# Mutating a minibinder against a Stage 0 sporulation protein A homolog

The target was the Stage 0 sporulation protein A homolog from Clostridia bacterium.

Target sequence: MEKARVLIVDDQEGVRQLLQETCLLLGYEAMTAKSGLEALDLVQKHNFQIALVDMKMPGLNGLSTTERLLATGKHLNIIVMSGFCDGESEISELSSHLEIAAVMKKPFDLEELKVVLEKNISK

Starting binder: MKKKKEKEKVIASFYDKNGIPVIEVAASNNKLVVLLSDGLNAEDLKKARKEIKKELKKEGIKDRLIDFLDKILDRILGFLIRKEQ

Predicted complex (target, then binder):
């Protein structure tokens, strides 16, 4: 069975490295994007099963990135990563307007990450 | 939705030379939360790995979770070593 591929979208290198190495260790393929625009470019060139998208990014933020990724019509399960500064109302509004697969808090629980990826990779 | 919230306890914090945190590890019985930032270097990570493992064992965190984290940190260490050459 071919490895599932995860796209990691976050402007912080430390976060991208942690998530990429975690995904690789769990047996997935992973690619990183430091911005929403880079993520959109990668989705045009590669197929992904999951995208982990940070809410707060300079330039194209996580909400706008998620909207555009969904607008591509590709089968992509989007998991939004929320920092401790993000309000629950922002996440709730995003969920009510957009079909996202899950929300994960940063700094994230590594076991929760493993479970969320497993739950969403086969869909 | 959170059911019961068991508060993670910060187990280890490491800082760069400017006082900026580069690794923080918080844990509870079934959770392991990691913050990793851009200021981390290979030498500091080597030292931090040993201390993190020691502190997590001291707190009674499951060996499986400790090993999982240590494997991730080992892979990041490899990346940092290559980047710094």

All structures and binding effects here were computed, not measured, and may be mistaken.

## Design 1

With isoleucine in place of the binder's Leu32 and glutamine in place of its Asp38, the design was inferior by the score. No reliable pose emerged. Leu32, on the third strand, had packed against the target's Leu110 and shared a backbone hydrogen bond with it, while Asp38, in a loop, had bonded to the backbone of target Glu13 and Gly14.

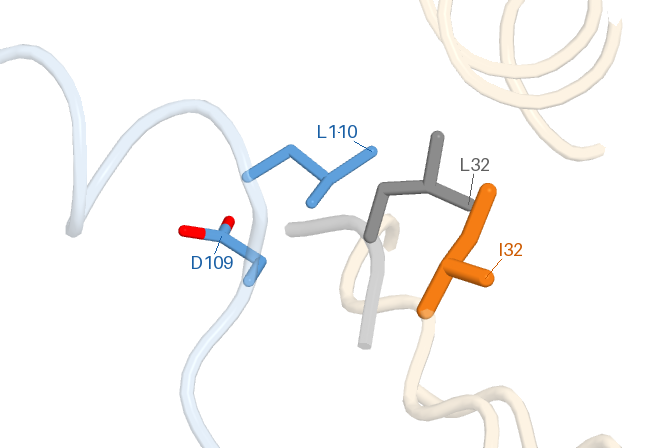
Isoleucine in place of Leu32 near target Asp109 and Leu110, with the old side chain gray, the new one orange and target residues blue. Each close-up shows one of several predicted models, with close polar atoms joined by dashes; a bond that most other predictions lack is treated as absent in the text.

## Design 2

Tyrosine in place of Val33 and arginine in place of Lys83 made the modelled interaction much stronger, and this became the parent sequence. Tyr33 lay on target Pro107, Phe108 and Asp109 as valine had, perhaps covering them more fully, and Arg83 kept the salt bridge to target Glu13. The binder's Lys31 also gained a bridge to target Asp109. Neither mutation was tested alone.

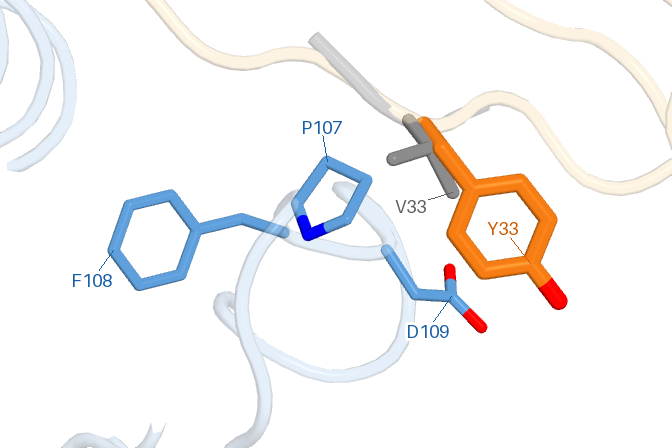
Tyrosine in place of Val33, with target Pro107, Phe108 and Asp109.

## Design 3

Tryptophan in place of Tyr33, with tyrosine in place of Leu36, weakened the modelled interaction. Tyr36 added a contact with target Gln17, but Trp33 lost target Pro107, and the binder's Lys31 lost its salt bridge. The larger rings may have unseated the strand.

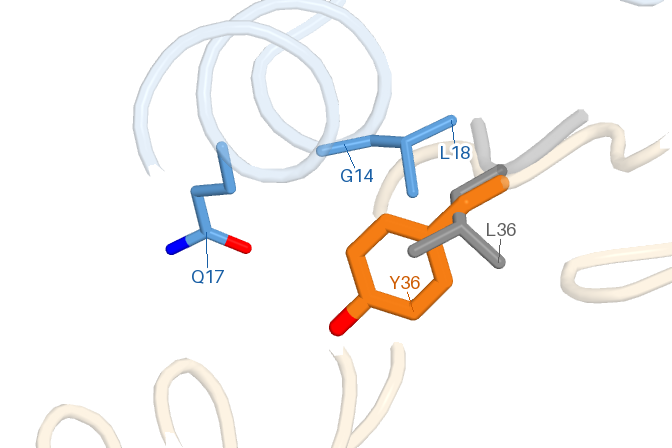
Tyrosine in place of Leu36, with target Gly14, Gln17 and Leu18.

## Design 4

Phenylalanine in place of Leu36 and leucine in place of Asp38 proved far inferior by the score. The binder could not be placed with confidence. Leu36 had fitted against target Gly14 and Leu18, where a ring may be too bulky, and leucine lacks aspartate's side-chain hydrogen bonding.

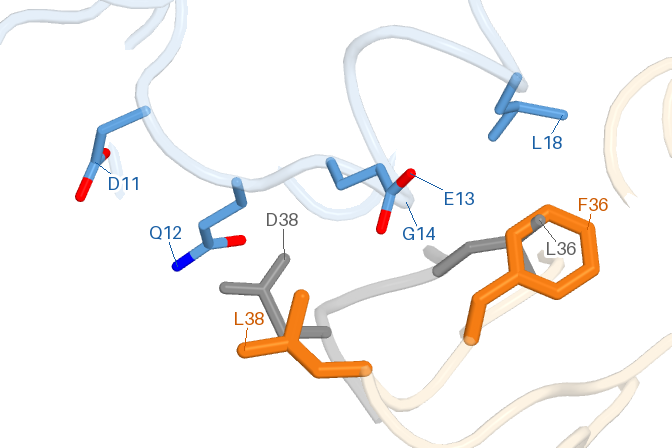
Phenylalanine in place of Leu36 and leucine in place of Asp38, with target Gln12, Glu13, Gly14 and Leu18.

## Design 5

This design had methionine in place of Leu36, arginine in place of Ile76 and leucine in place of Phe79, and it was greatly inferior by the score. Its pose was uncertain. Ile76, on the second helix, had rested on target Gln17, Leu18 and Glu21, where a partly buried charge might be costly.

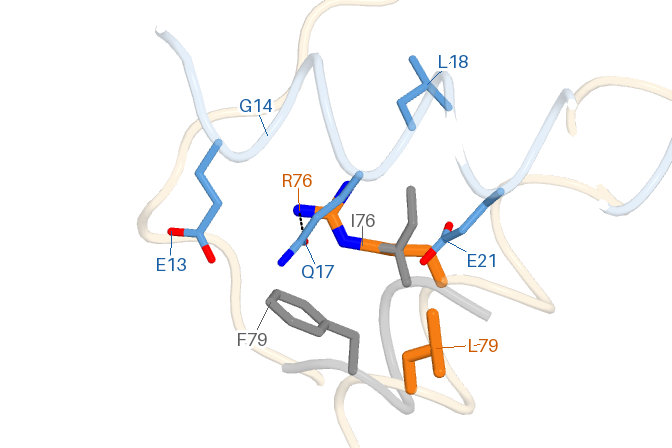
Arginine in place of Ile76 and leucine in place of Phe79, with target Gln17, Leu18 and Glu21.

## Design 6

Histidine in place of Lys31, glutamine in place of Leu69 and leucine in place of Phe79 left the modelled interaction much weaker. There was no dependable pose. Largely neutral histidine would replace lysine's salt bridge poorly, and polar glutamine seemed ill suited to Leu69's partner, target Leu110.

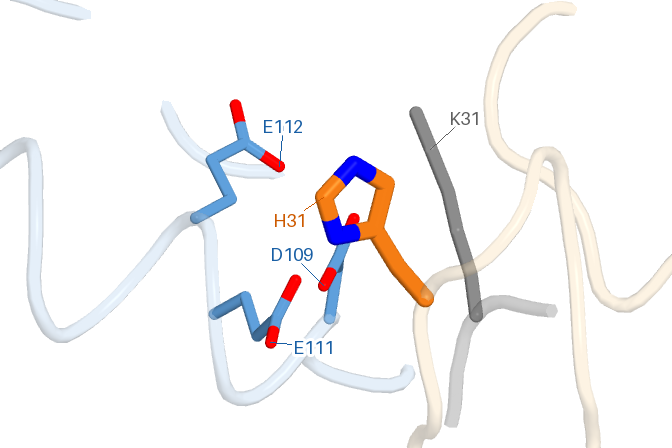
Histidine in place of Lys31, laid onto the parent's pose, with target Asp109, Glu111 and Glu112.

## Design 7

Glutamine in place of Asp38, combined with asparagine in place of Ile72, was far inferior by the score. Again the placement was unreliable. Ile72 had packed on target Thr22 and Leu25, a mostly nonpolar patch that probably offered an amide little.

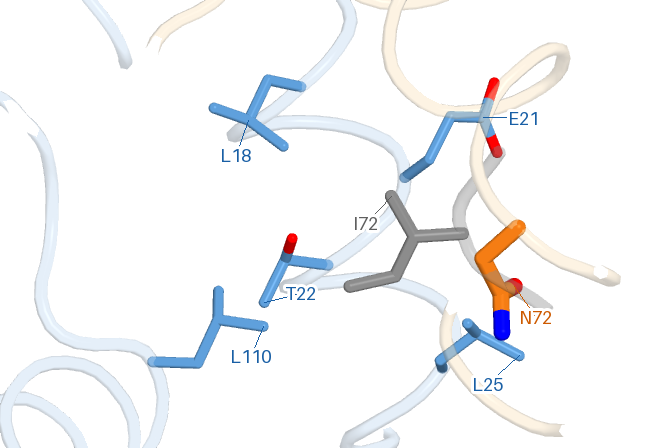
Asparagine in place of Ile72, laid onto the parent's pose, with target Thr22, Leu25 and Leu110.

## Design 8

With methionine in place of Tyr33, tyrosine in place of Ser37 and histidine in place of Ile72, the modelled interaction weakened sharply. No convincing pose remained. Polarity at binder position 72 was again a suspect, as was a ring where Ser37 had only grazed target Gln12 and Gly14.

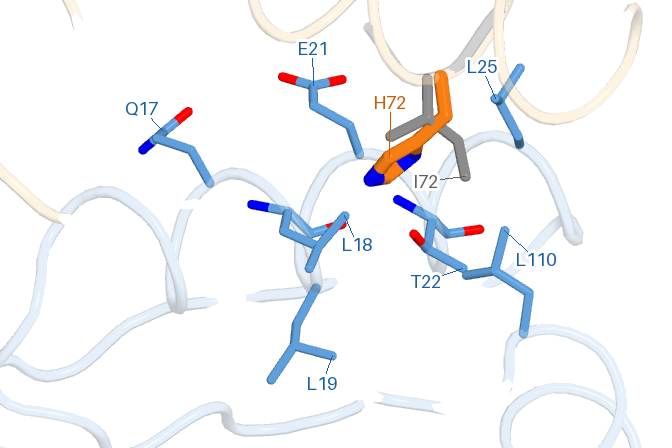
Histidine in place of Ile72, laid onto the parent's pose, with target Leu18, Thr22 and Leu25.

## Design 9

Arginine in place of Phe79, on its own, was inferior by the score. It traded packing on target Glu13 and Gln17 for a hydrogen bond to target Gln20 and a salt bridge to Glu21. However, the binder's Leu32 and Leu35 lost strand packing, which may have outweighed those gains.

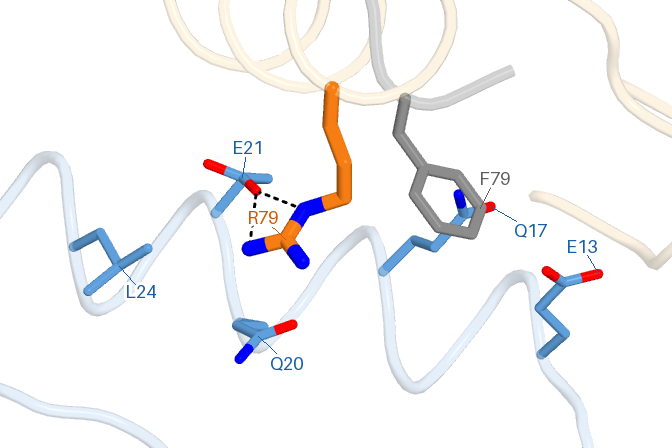
Arginine in place of Phe79, with target Gln17, Gln20 and Glu21.

## Design 10

Asparagine in place of Lys31 and tyrosine in place of Leu35 gave a much weaker modelled interaction. Asn31 still touched target Asp109 but could not form a salt bridge. Tyr35 hydrogen-bonded to target Gln12 and reached Val15, while giving up leucine's packing on target Lys106 and Phe108.

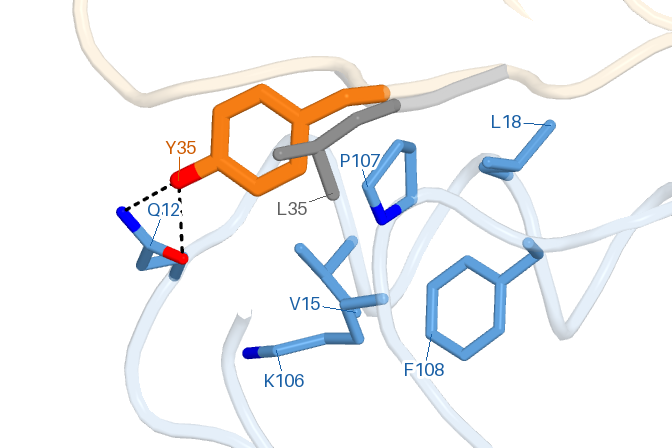
Tyrosine in place of Leu35, with target Gln12, Val15, Lys106, Pro107 and Phe108.

## Design 11

Arginine in place of Lys31 was superior by the score and was carried into the parent sequence. The salt bridge to target Asp109 persisted and no new contact appeared, so the broader guanidinium group may simply have engaged the carboxylate better.

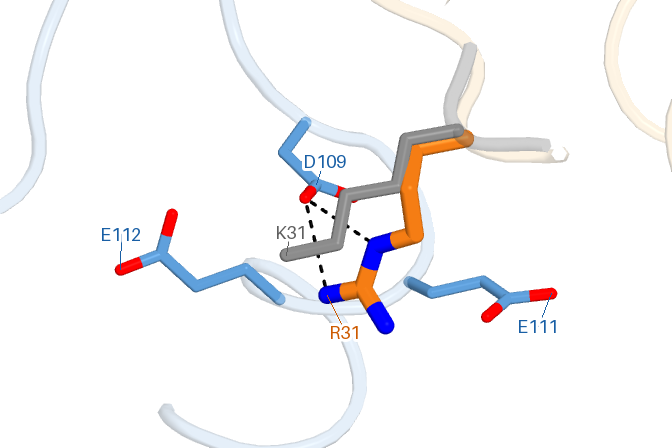
Arginine in place of Lys31, with target Asp109, Glu111 and Glu112.

## Design 12

Histidine in place of Asp38, phenylalanine in place of Leu69 and aspartate in place of Arg83 greatly weakened the modelled interaction. Phe69 kept the packing on target Leu110, but both links to target Glu13 vanished: His38 lost the hydrogen bond to its backbone, and charge reversal at binder position 83 removed the salt bridge.

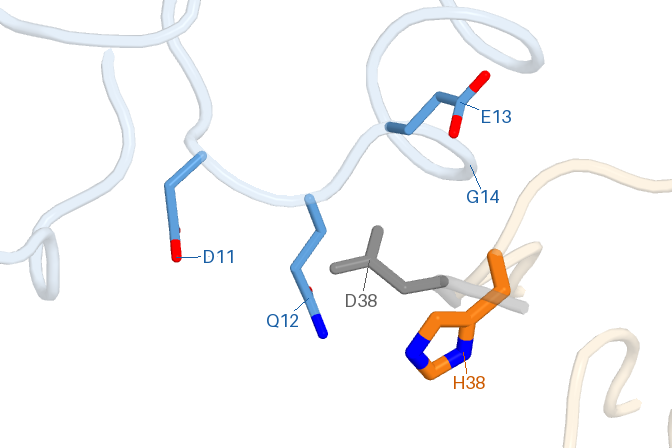
Histidine in place of Asp38, with target Gln12, Glu13 and Gly14.

## Design 13

The design with glutamine in place of Ser37 and lysine in place of Leu65 was far inferior by the score. Gln37 gained a hydrogen bond to target Gln12. Lys65, despite its complementary charge, lost leucine's contact with target Glu111, and the binder's Arg64 lost its bridge to that glutamate.

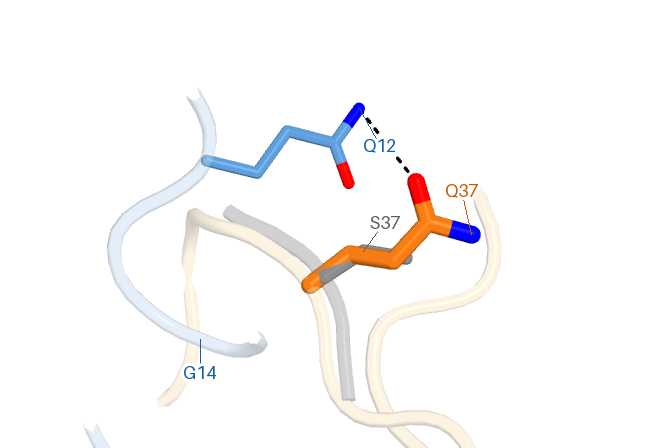
Glutamine in place of Ser37, with target Gln12 and Gly14.

## Design 14

Valine in place of Ile72 and serine in place of Phe79 made the modelled interaction far weaker. Val72 kept target Thr22 but fell short of Leu25 and Leu110, while Ser79 only brushed target Gln17 and Glu21. The smaller side chains probably left the helix loosely packed.

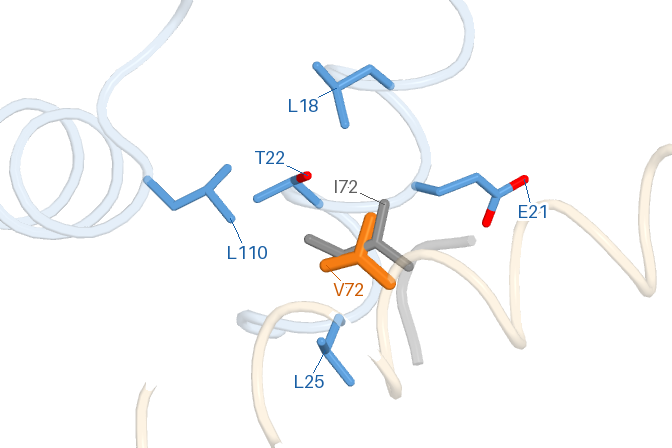
Valine in place of Ile72, with target Thr22, Leu25 and Leu110.

## Design 15

Arginine in place of Tyr33 and tryptophan in place of Phe68 left the score essentially unchanged, and the parent sequence stood. Arg33 preserved tyrosine's packing and hydrogen-bonded to the backbone of target Pro107. Trp68 exchanged target Thr22 and Leu25 for Glu111 and Lys114. Gains and losses may have cancelled.

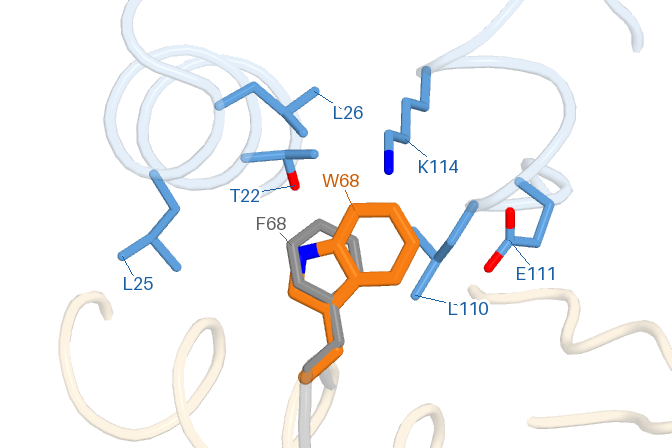
Tryptophan in place of Phe68, with target Leu25, Leu26, Leu110, Glu111 and Lys114.

## Design 16

With leucine in place of Ala12, phenylalanine in place of Leu69 and arginine in place of Phe79, the modelled interaction grew stronger, giving a new parent sequence. Leu12, on the first strand, made no lasting target contact, and Phe69 packed on target Leu110. Arg79 bonded to target Gln20 and Glu21 as in design 9, but now the strand kept its packing. The other mutations or the inherited Arg31 may have made the difference; the contacts did not show which.

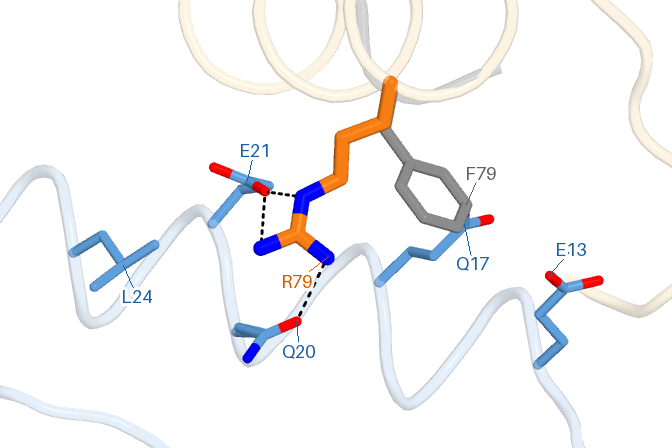
Arginine in place of Phe79, with target Gln17, Gln20 and Glu21.

## Design 17

Aspartate in place of Tyr33, leucine in place of Val34 and valine in place of Arg75 were together far inferior by the score. The pose became uncertain. Asp33 would have brought like charge near target Asp109, Leu34 might have crowded target Leu18 and Leu110, and Val75 could not keep arginine's bridge to target Glu21.

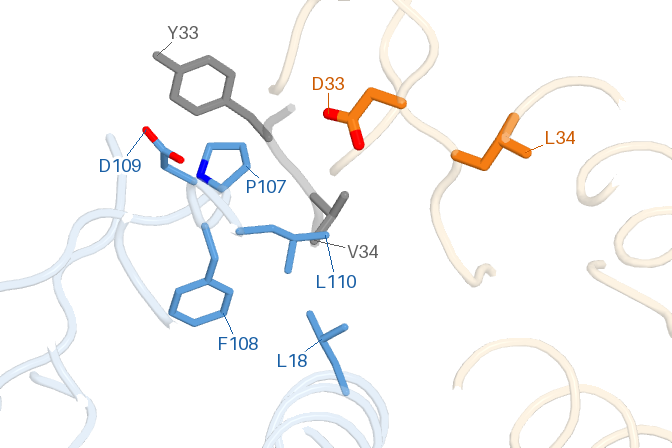
Aspartate in place of Tyr33 and leucine in place of Val34, laid onto the parent's pose, with target Leu18, Asp109 and Leu110.

## Design 18

Lysine in place of Arg79 made little difference to the modelled interaction, and arginine was retained. Lysine kept the salt bridge to target Glu21 without the hydrogen bond to Gln20, suggesting that the latter contributed little.

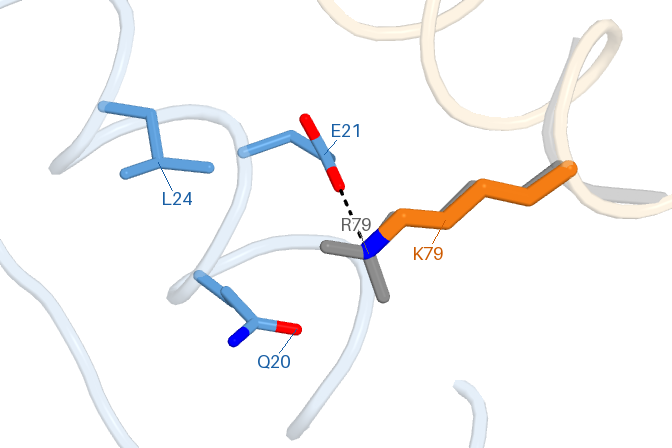
Lysine in place of Arg79, with target Gln20, Glu21 and Leu24.

## What the predictions favored

Design 16 was the best overall, far superior to the start by the score and with a confidently predicted interface. It carried Leu12, Arg31, Tyr33, Phe69, Arg79 and Arg83.

Final binder: MKKKKEKEKVILSFYDKNGIPVIEVAASNNRLYVLLSDGLNAEDLKKARKEIKKELKKEGIKDRLIDFFDKILDRILGRLIRREQ

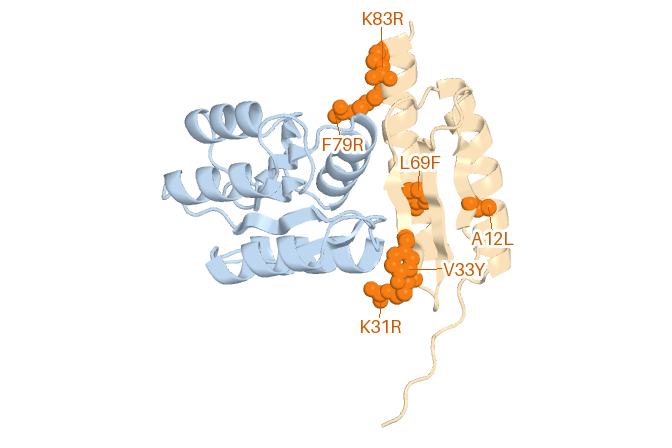
The final complex, with the target pale blue, the binder pale orange and side chains that differ from the start as orange spheres.

The predictions favored a binder strand, residues 32 to 36, making backbone hydrogen bonds to target Val15, Phe108 and Leu110. Its side chains were aliphatic except at 33, where tyrosine covered target Pro107 through Asp109 and arginine seemed tolerable. Beside it, the binder's helix needed hydrophobic bulk at 68, 69 and 72 against target Thr22, Leu25, Leu26 and Leu110, supported by Leu65 and Ile76.

Around this core, binder arginines met the target's acids: 31 with Asp109, 64 with Glu111, 75 and 79 with Glu21, and 83 with Glu13. Only Arg31 showed a predicted benefit in isolation, and Arg79 depended on context. The binder's Asp38 was best kept against the backbone of target Glu13.

Although mostly tested in combination, the changes to avoid appeared to be rings at binder positions 35 to 37, smaller or polar residues at 72, acids at 33 or 83, and new polar contacts gained at the expense of strand packing.